# Reading a minibinder interface on a DNA repair methyltransferase

The surface this binder covers is made of short helical stretches and their neighbouring loops, with glycines and alanines lying among basic and aromatic side chains. It belongs to the methylated-DNA--[protein]-cysteine S-methyltransferase of a Syntrophomonadaceae bacterium. The binder is a 65-residue protein with three helices.

Target sequence: MSLEYCVFETDWGFVGLVGNNRRVSSLILPLPEPTLVIQNINQVWGGKQIENSRLLTRLQEQVKAYFAGHRIEQWDCEPDLDGCSHFTRRVLLAAALIPYGTVQTYGMLARQAGCCQGARAVGQALKRNPLPLIIPCHRVVAAVGLGGFTAPGALHTKKALLKLEGSLNRLEQQ

Starting binder sequence: QLLSEEELEDFYYLLDDIAVKYGEEPMNQFIELYKNNPAEAKKILAAYRKKMKELEEEEEEEENQ

The predicted pose of the binder on its target:
């Protein structure tokens, strides 16, 4: 397996990508230091991946633009979900269809994914998302509010992403 | 008594499931039940949590075979 990685700066901090050619297997959301990104990559991938600053160059530019406030409708990459269970992959693919600036509830996403186990199963699958932003799990919310059921800090990141996309104000006002 | 973070997460999943299956009015009625009789609502939540964890375990076992 010839996995590569890159770490690059955005307005929100340092982001990591793991992949090969056009395939992306992990995205690490912004952290304050590049060494923290590398530590997270090593925890998941074992530390044998090779640094390539030009890995997925178009995707790197899109991620930088996203954190600068630009709308990204289609990510220039091939998502690698081979490490996900069949069920998790189905949920993630359904979540990938949620447009920028909109949200979907856990329960309605379960219906769209054909998931008879319902909202909880969907929520657990979304926690296993290796490709945040590309698979926009932050756009999935509870029927009542944002679904503030995640660990501290995770809710903060979710609210910040929704605010960046312009959808948080609608949720709080409704 | 306050719900743990994990219990609160499952409470909101239960509300989503009620809303999809029965609609917003039954979901709101369950919210009112929790406010007015939290012990009864917590029994329902506990049964939901147990059922959902059992379904997760069955799904994991089937995928590993």
């Amino acid at each position: 397996m010839s996995l590569e990685y890159c770490v690059f700066e955005t307005d929100w901090g340092f982001v990591g990508l793991v992949g090969n050619n056009r395939r992306v297997s992990s995205l690490i959301l912004p952290l304050p230091e590049p060494t923290l990104v590398i530590q997270n990559i090593n925890q998941v991938w074992g530390g044998k991946q090779i640094e390539n600053s030009r890995l997925l160059t178009r995707l790197q530019e899109q991620v930088k633009a996203y954190f600068a406030g630009h709308r990204i409708e289609q990510w220039d990459c091939e998502p690698d979900l081979d490490g996900c269970s069949h069920f998790t992959r189905r949920v993630l693919l359904a979540a990938a269809l949620i447009p920028y600036g909109t949200v979907q509830t856990y329960g309605m996403l379960a219906r769209q994914a054909g998931c008879c186990q319902g909202a909880r199963a969907v929520g657990q699958a979304l926690k296993r998302n290796p490709l945040p932003l590309i698979i926009p799990c932050h756009r999935v919310v509870a029927a009542v509010g944002l679904g503030g059921f995640t660990a501290p800090g995770a809710l903060h990141t979710k609210k910040a992403l929704l605010k960046l996309e312009g959808s948080l104000n609608r949720l709080e006002q409704q | 008594q306050l719900l743990s973070e994990e219990e609160l997460e499952d409470f909101y999943y239960l509300l989503d499931d009620i809303a999809v299956k029965y609609g917003e009015e039954p979901m709101n009625q369950f919210i009112e039940l929790y406010k007015n009789n939290p012990a009864e609502a917590k029994k329902i939540l506990a049964a939901y949590r147990k059922k959902m964890k059992e379904l997760e375990e069955e799904e994991e076992e089937e995928e590993n075979q």

All structures and binding outcomes here are computed predictions, with no experiment behind them. Each mutant makes one change to the template, meaning the best binder so far. Residues numbered up to 65 below are the binder's, and higher numbers are the target's.

## Helix 1 across the target's helices and loops

Rate D17I: does it help, hurt, or make no difference?

Prediction: It hurts badly. In helix 1, D17 rests against target G118 and A119 and hydrogen-bonds to the A119 backbone. Isoleucine has no side-chain oxygen to accept that bond, which may be why the mutant cannot be placed reliably on the target.

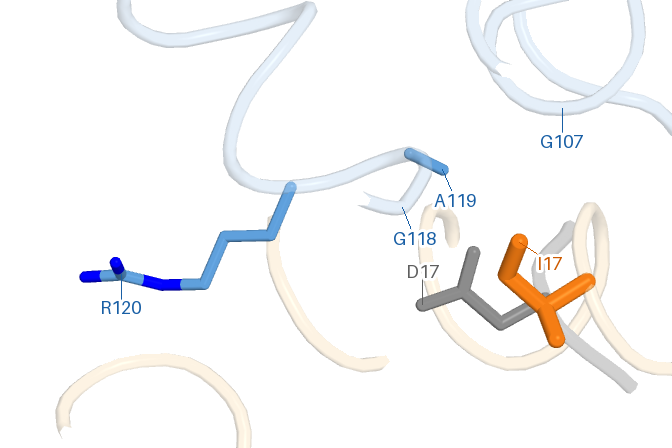
D17I near target G107, G118, A119 and R120, with the old side chain gray, the new one orange and target residues blue. Dashes in these pictures mark polar contacts in a single prediction; only those that persist from model to model count as bonds in the text.

How should L8E rank against the template in binding the target?

Prediction: Far below it. L8, early in helix 1, only grazes target F149, and glutamate just brushes F149 and T150. Such light contacts do not explain so large a loss, although a charge may be poorly suited to the edge of an aromatic ring.

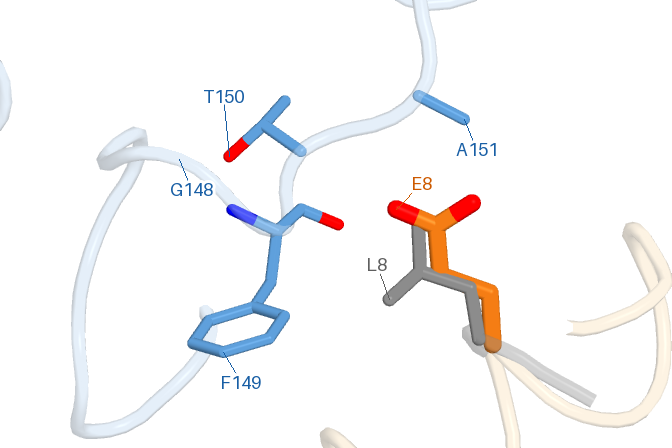
L8E beside target G148, F149, T150 and A151.

Does D17K reduce how well the binder holds onto the target?

Prediction: Yes, the modelled hold is greatly reduced. The aspartate's bond to the target A119 backbone gives way to a complex with no dependable arrangement. Since both lysine and isoleucine fail, the likely requirement is a short hydrogen-bond acceptor.

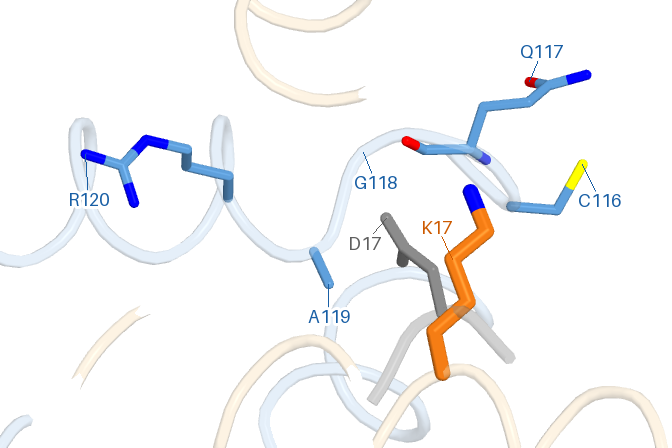
D17K beside target Q117, G118, A119 and R120.

Does E9D leave affinity intact?

Prediction: No, predicted affinity drops. E9 in helix 1 forms a salt bridge with target K127, and aspartate keeps it. With one methylene fewer, the side chain may reach its partner in a less favorable geometry.

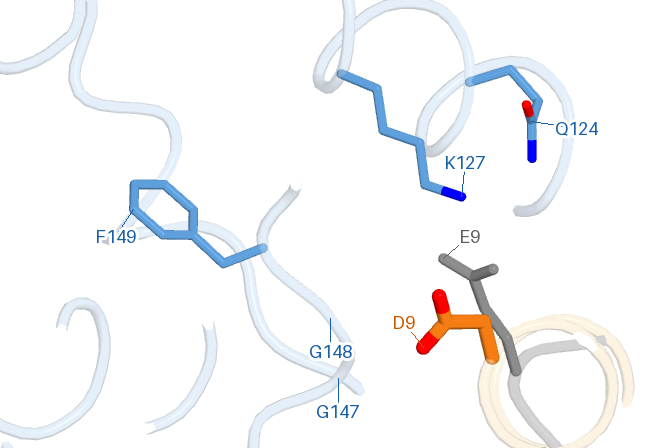
E9D with target Q124, K127 and F149.

If E9L is introduced, does binding go down?

Prediction: Yes, computed binding drops steeply. Leucine cannot form the salt bridge to target K127, and no convincing bound position emerges. Taken with E9D, this suggests that the charge matters most and the reach adds to it.

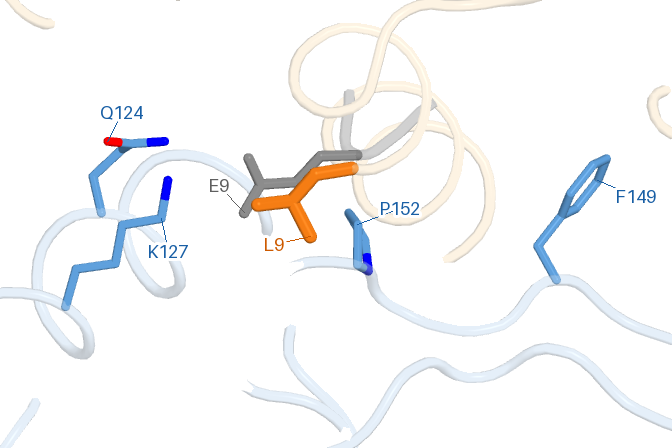
E9L with target Q124, K127, F149 and P152.

Does D16T bring about stronger binding than the template's?

Prediction: No, binding is expected to weaken greatly. From helix 1, D16 hydrogen-bonds to the backbone of target Y106, G107 and A143 while nestling against A142 and A143. With threonine, the binder's placement becomes uncertain. A hydroxyl probably cannot replace a carboxylate that links separate stretches of backbone.

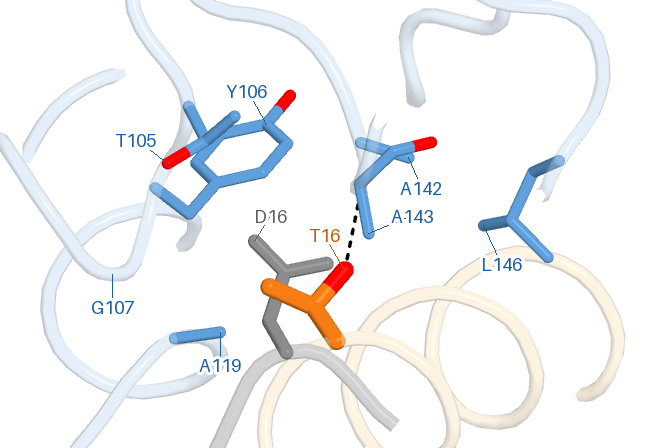
D16T among target Y106, G107, A142 and A143.

Is D16F helpful, harmful or neutral?

Prediction: Very harmful. Phenylalanine offers none of the aspartate's bonds to the target backbone, and again no trustworthy complex results. Its bulk may add to the trouble, but the small threonine also fails, so the missing carboxylate is the likelier shared cause.

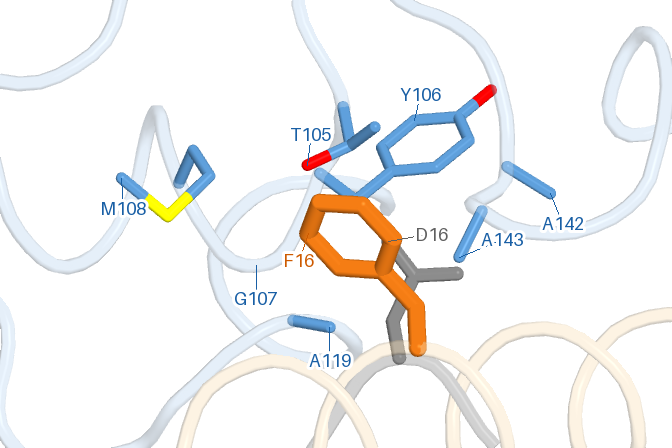
D16F laid onto the template's pose, among target Y106, G107, A142 and A143.

Where should Y12E rank relative to the template?

Prediction: Above it. Y12 in helix 1 lies against target V144 and F149. Glutamate keeps those contacts, adds A142, and hydrogen-bonds to the backbone of F149 and T150 as well as the T150 side chain. Binder F11 and L15 also settle against F149.

The gain plausibly comes from a carboxylate satisfying the loop's hydrogen-bond donors while its nonpolar neighbours cover the target's ring. Y12E is carried forward in the template.

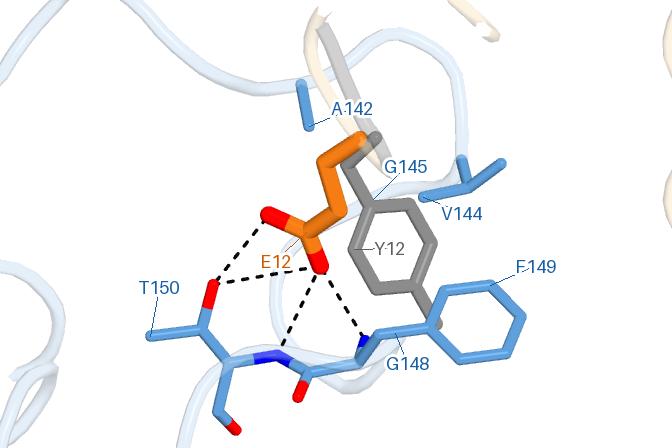
Y12E beside target A142, V144, F149 and T150.

## The tip of helix 3

Does E63D loosen the binder's hold?

Prediction: No, the modelled hold is about the same. E63 hydrogen-bonds to the backbone of target H86 and F87. The shorter aspartate instead bonds to S85 and touches S85 and H86. The trade appears even, and the template keeps E63.

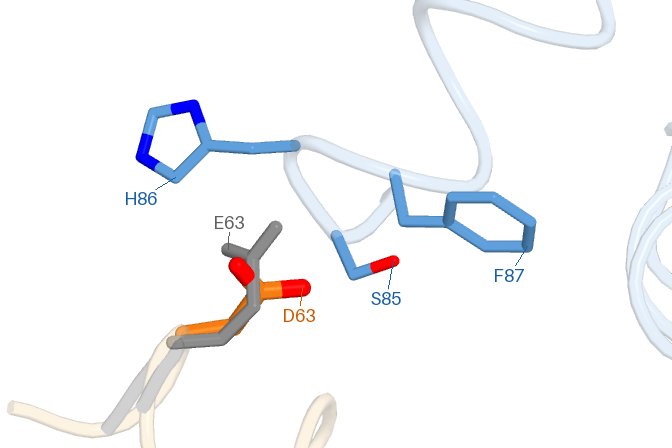
E63D beside target S85, H86 and F87.

## The middle of helix 1

Does affinity survive D10Q intact?

Prediction: No, predicted affinity falls sharply. D10 lies against target R120 and forms a salt bridge with it, whereas the glutamine mutant has no well-defined docking. Loss of the charge pair is the probable cause, though glutamine is also longer.

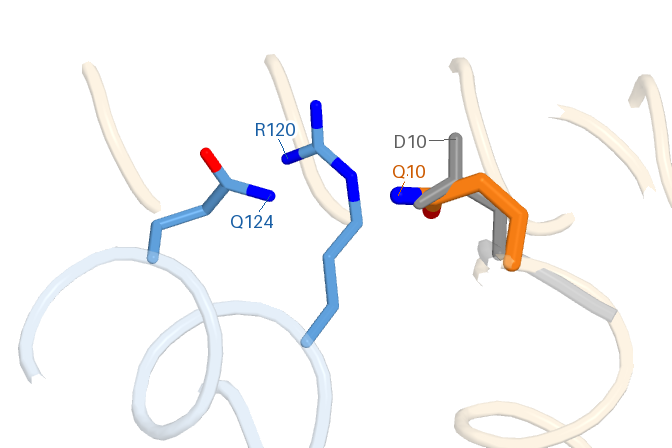
D10Q with target R120 and Q124.

With F11Y in place, does binding go down?

Prediction: Yes, computed binding drops a long way. F11 leans on target F149, but tyrosine makes no lasting contact with the target. Other packing disappears too: binder L8 with F149, D10 with R120, and E12 with V144. The added hydroxyl may be hard to accommodate, shifting how helix 1 sits.

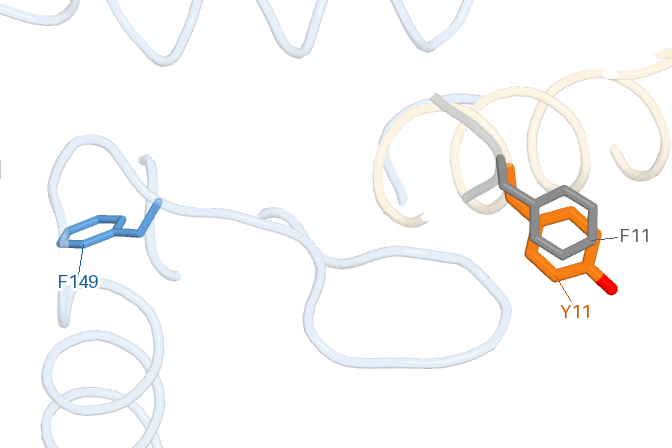
F11Y with target F149.

Does Y13S give stronger binding than the template?

Prediction: No, modelled binding is much weaker. The Y13 ring spans target Y106, A119, R120 and G123, and the serine mutant finds no reliable seat. Alanine and glycine leave room on a helix surface, which a large ring can presumably fill and serine cannot.

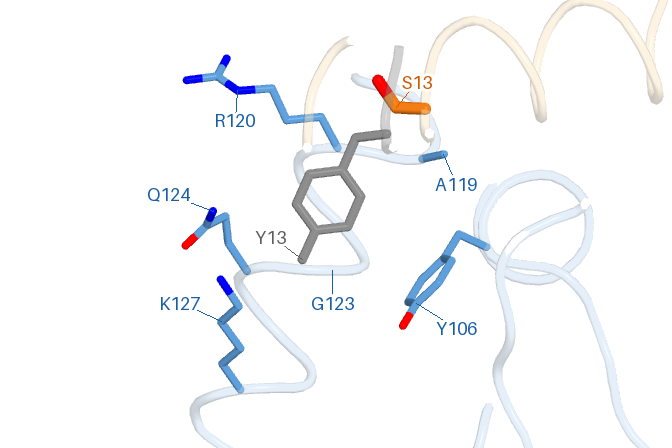
Y13S among target Y106, A119, R120 and G123.

## The contact face of helix 3

Rate K53E: a help, a hindrance, or neither?

Prediction: A hindrance. K53 lies against target R120 even though both are positive. Reversing the charge might seem attractive, but glutamate makes no persistent target contact. The lysine's packing may be worth more than the repulsion costs.

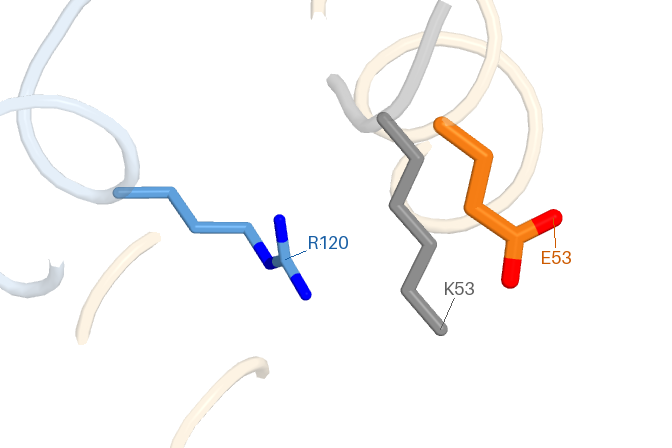
K53E with target R120.

How does E59L rank against the template?

Prediction: Above it. E59 touches target F87 and Q117 and hydrogen-bonds to Q117. Leucine keeps only the F87 contact. A nonpolar side chain probably suits that ring better, and an exposed hydrogen bond often contributes little because water competes for it. E59L joins Y12E in the template.

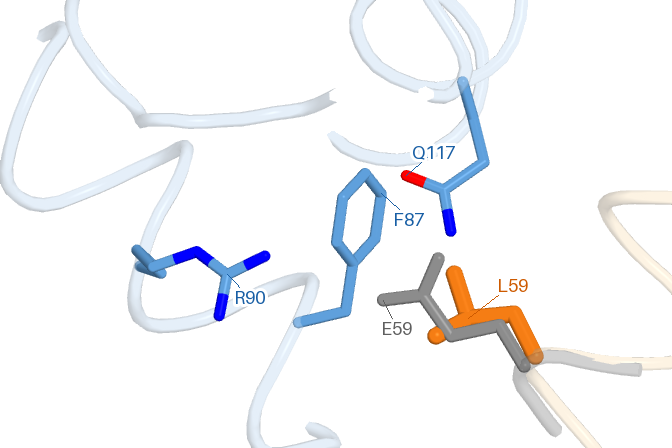
E59L beside target F87, R90 and Q117.

## Helices 1 and 2 behind the interface

Does F30M reduce the binder's hold on the target?

Prediction: Yes, the expected hold is much reduced. Neither phenylalanine nor methionine at this helix 2 position stays in contact with the target, so the interface offers no explanation. The ring may support the binder's own fold.

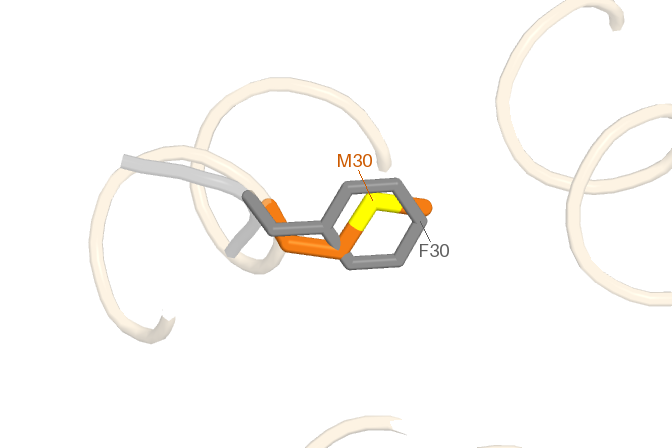
F30M, with no target residue close enough to be drawn.

Does K21E leave affinity intact?

Prediction: No, predicted affinity falls heavily. Neither side chain at this helix 1 position engages the target consistently. Elsewhere, binder E56 gains a salt bridge with target R128, and E12 loses its packing against V144. The effect seems indirect, perhaps from adding negative charge to an already acidic binder.

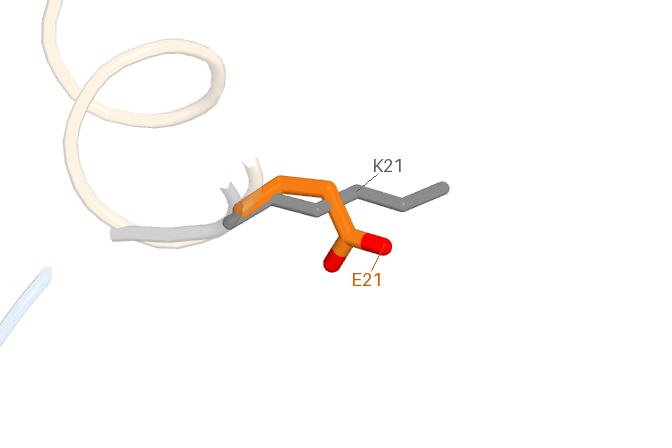
K21E, with no target residue near enough to appear.

## Side chains facing the target's helices

If K53E is made in the template that now carries L59, does binding go down?

Prediction: Yes, computed binding drops again. This time glutamate does form a salt bridge with target R120, and binder D17 gains contact with G118. Both K53E mutants lose the lysine's packing against R120, which may be the common cause. A new charge pair does not guarantee a better design.

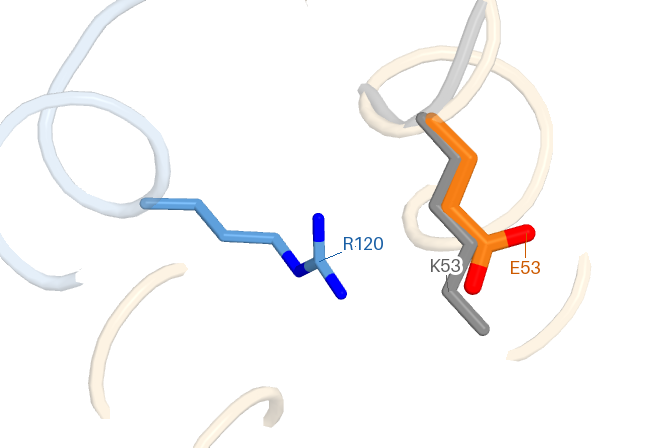
The K53E change beside target R120.

Does D16L bring about stronger binding than the template's?

Prediction: No, modelled binding weakens severely. Leucine cannot reproduce the aspartate's bonds to the backbone of target Y106, G107 and A143, and the bound arrangement is left unresolved. Leucine branches much as aspartate does, so this result, alongside threonine and phenylalanine, points to a need for the carboxylate.

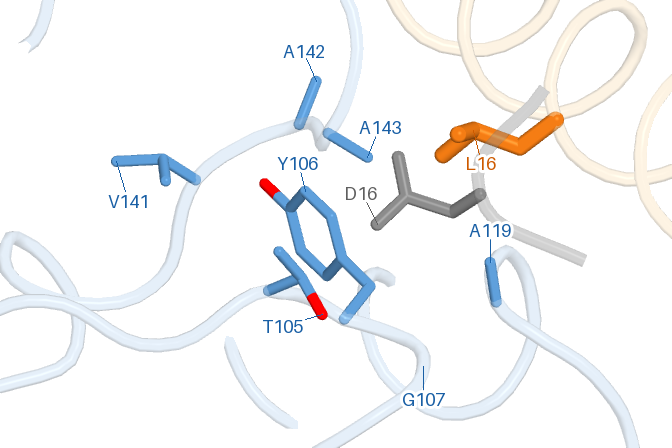
D16L among target Y106, G107, A142 and A143.

Does E56D help, hurt, or come out neutral?

Prediction: It hurts. E56 in helix 3 forms a salt bridge with target R120, touches A121 and hydrogen-bonds to its backbone. Aspartate retains only the salt bridge. Binder D16 gains contact with A119, while E63 loses its bond to the F87 backbone. Glutamate's length seems necessary to serve R120 and A121 together.

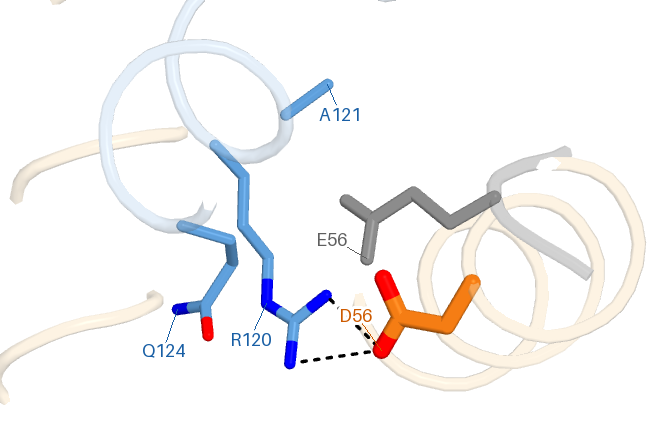
E56D beside target R120, A121 and Q124.

## The interface as a whole

The best design carries Y12E and E59L. It ranks far above the starting binder, and its interface is predicted with confidence.

Final binder sequence: QLLSEEELEDFEYLLDDIAVKYGEEPMNQFIELYKNNPAEAKKILAAYRKKMKELEEELEEEENQ

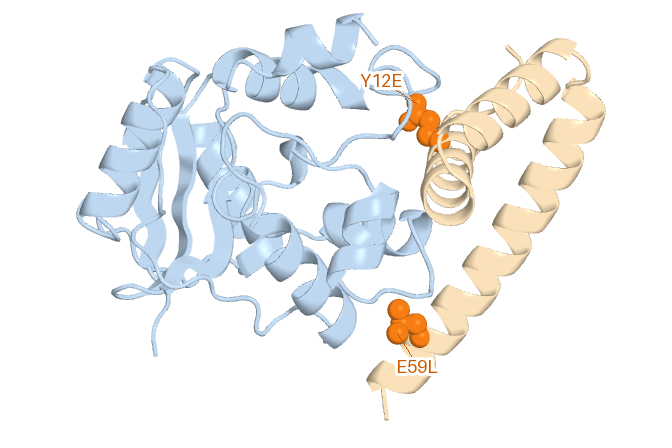
The whole final complex, with the target pale blue, the binder pale orange and the side chains that differ from the start as orange spheres.

The predictions favor a helix 1 that presents carboxylates to exposed target backbone: E12 to F149 and T150, D16 to Y106, G107 and A143, and D17 to A119. They also favor acids opposite the target's basic residues, with E9 at K127 and both D10 and E56 at R120. Glutamate is preferred to aspartate at binder positions 9 and 56, while either serves at 63.

Aromatic and nonpolar packing completes the modelled interface. Binder Y13 fills the space by target A119 and G123, L8 and F11 help cover F149, and L59 meets F87.

The predictions argue against removing the carboxylates at binder positions 9, 10, 16 and 17, shrinking Y13 to serine, or adding a hydroxyl to F11. Extra negative charge is not a general remedy, since glutamate fares worse at 8, 21 and 53. They also favor keeping K21 and F30, even though neither has a stable contact with the target.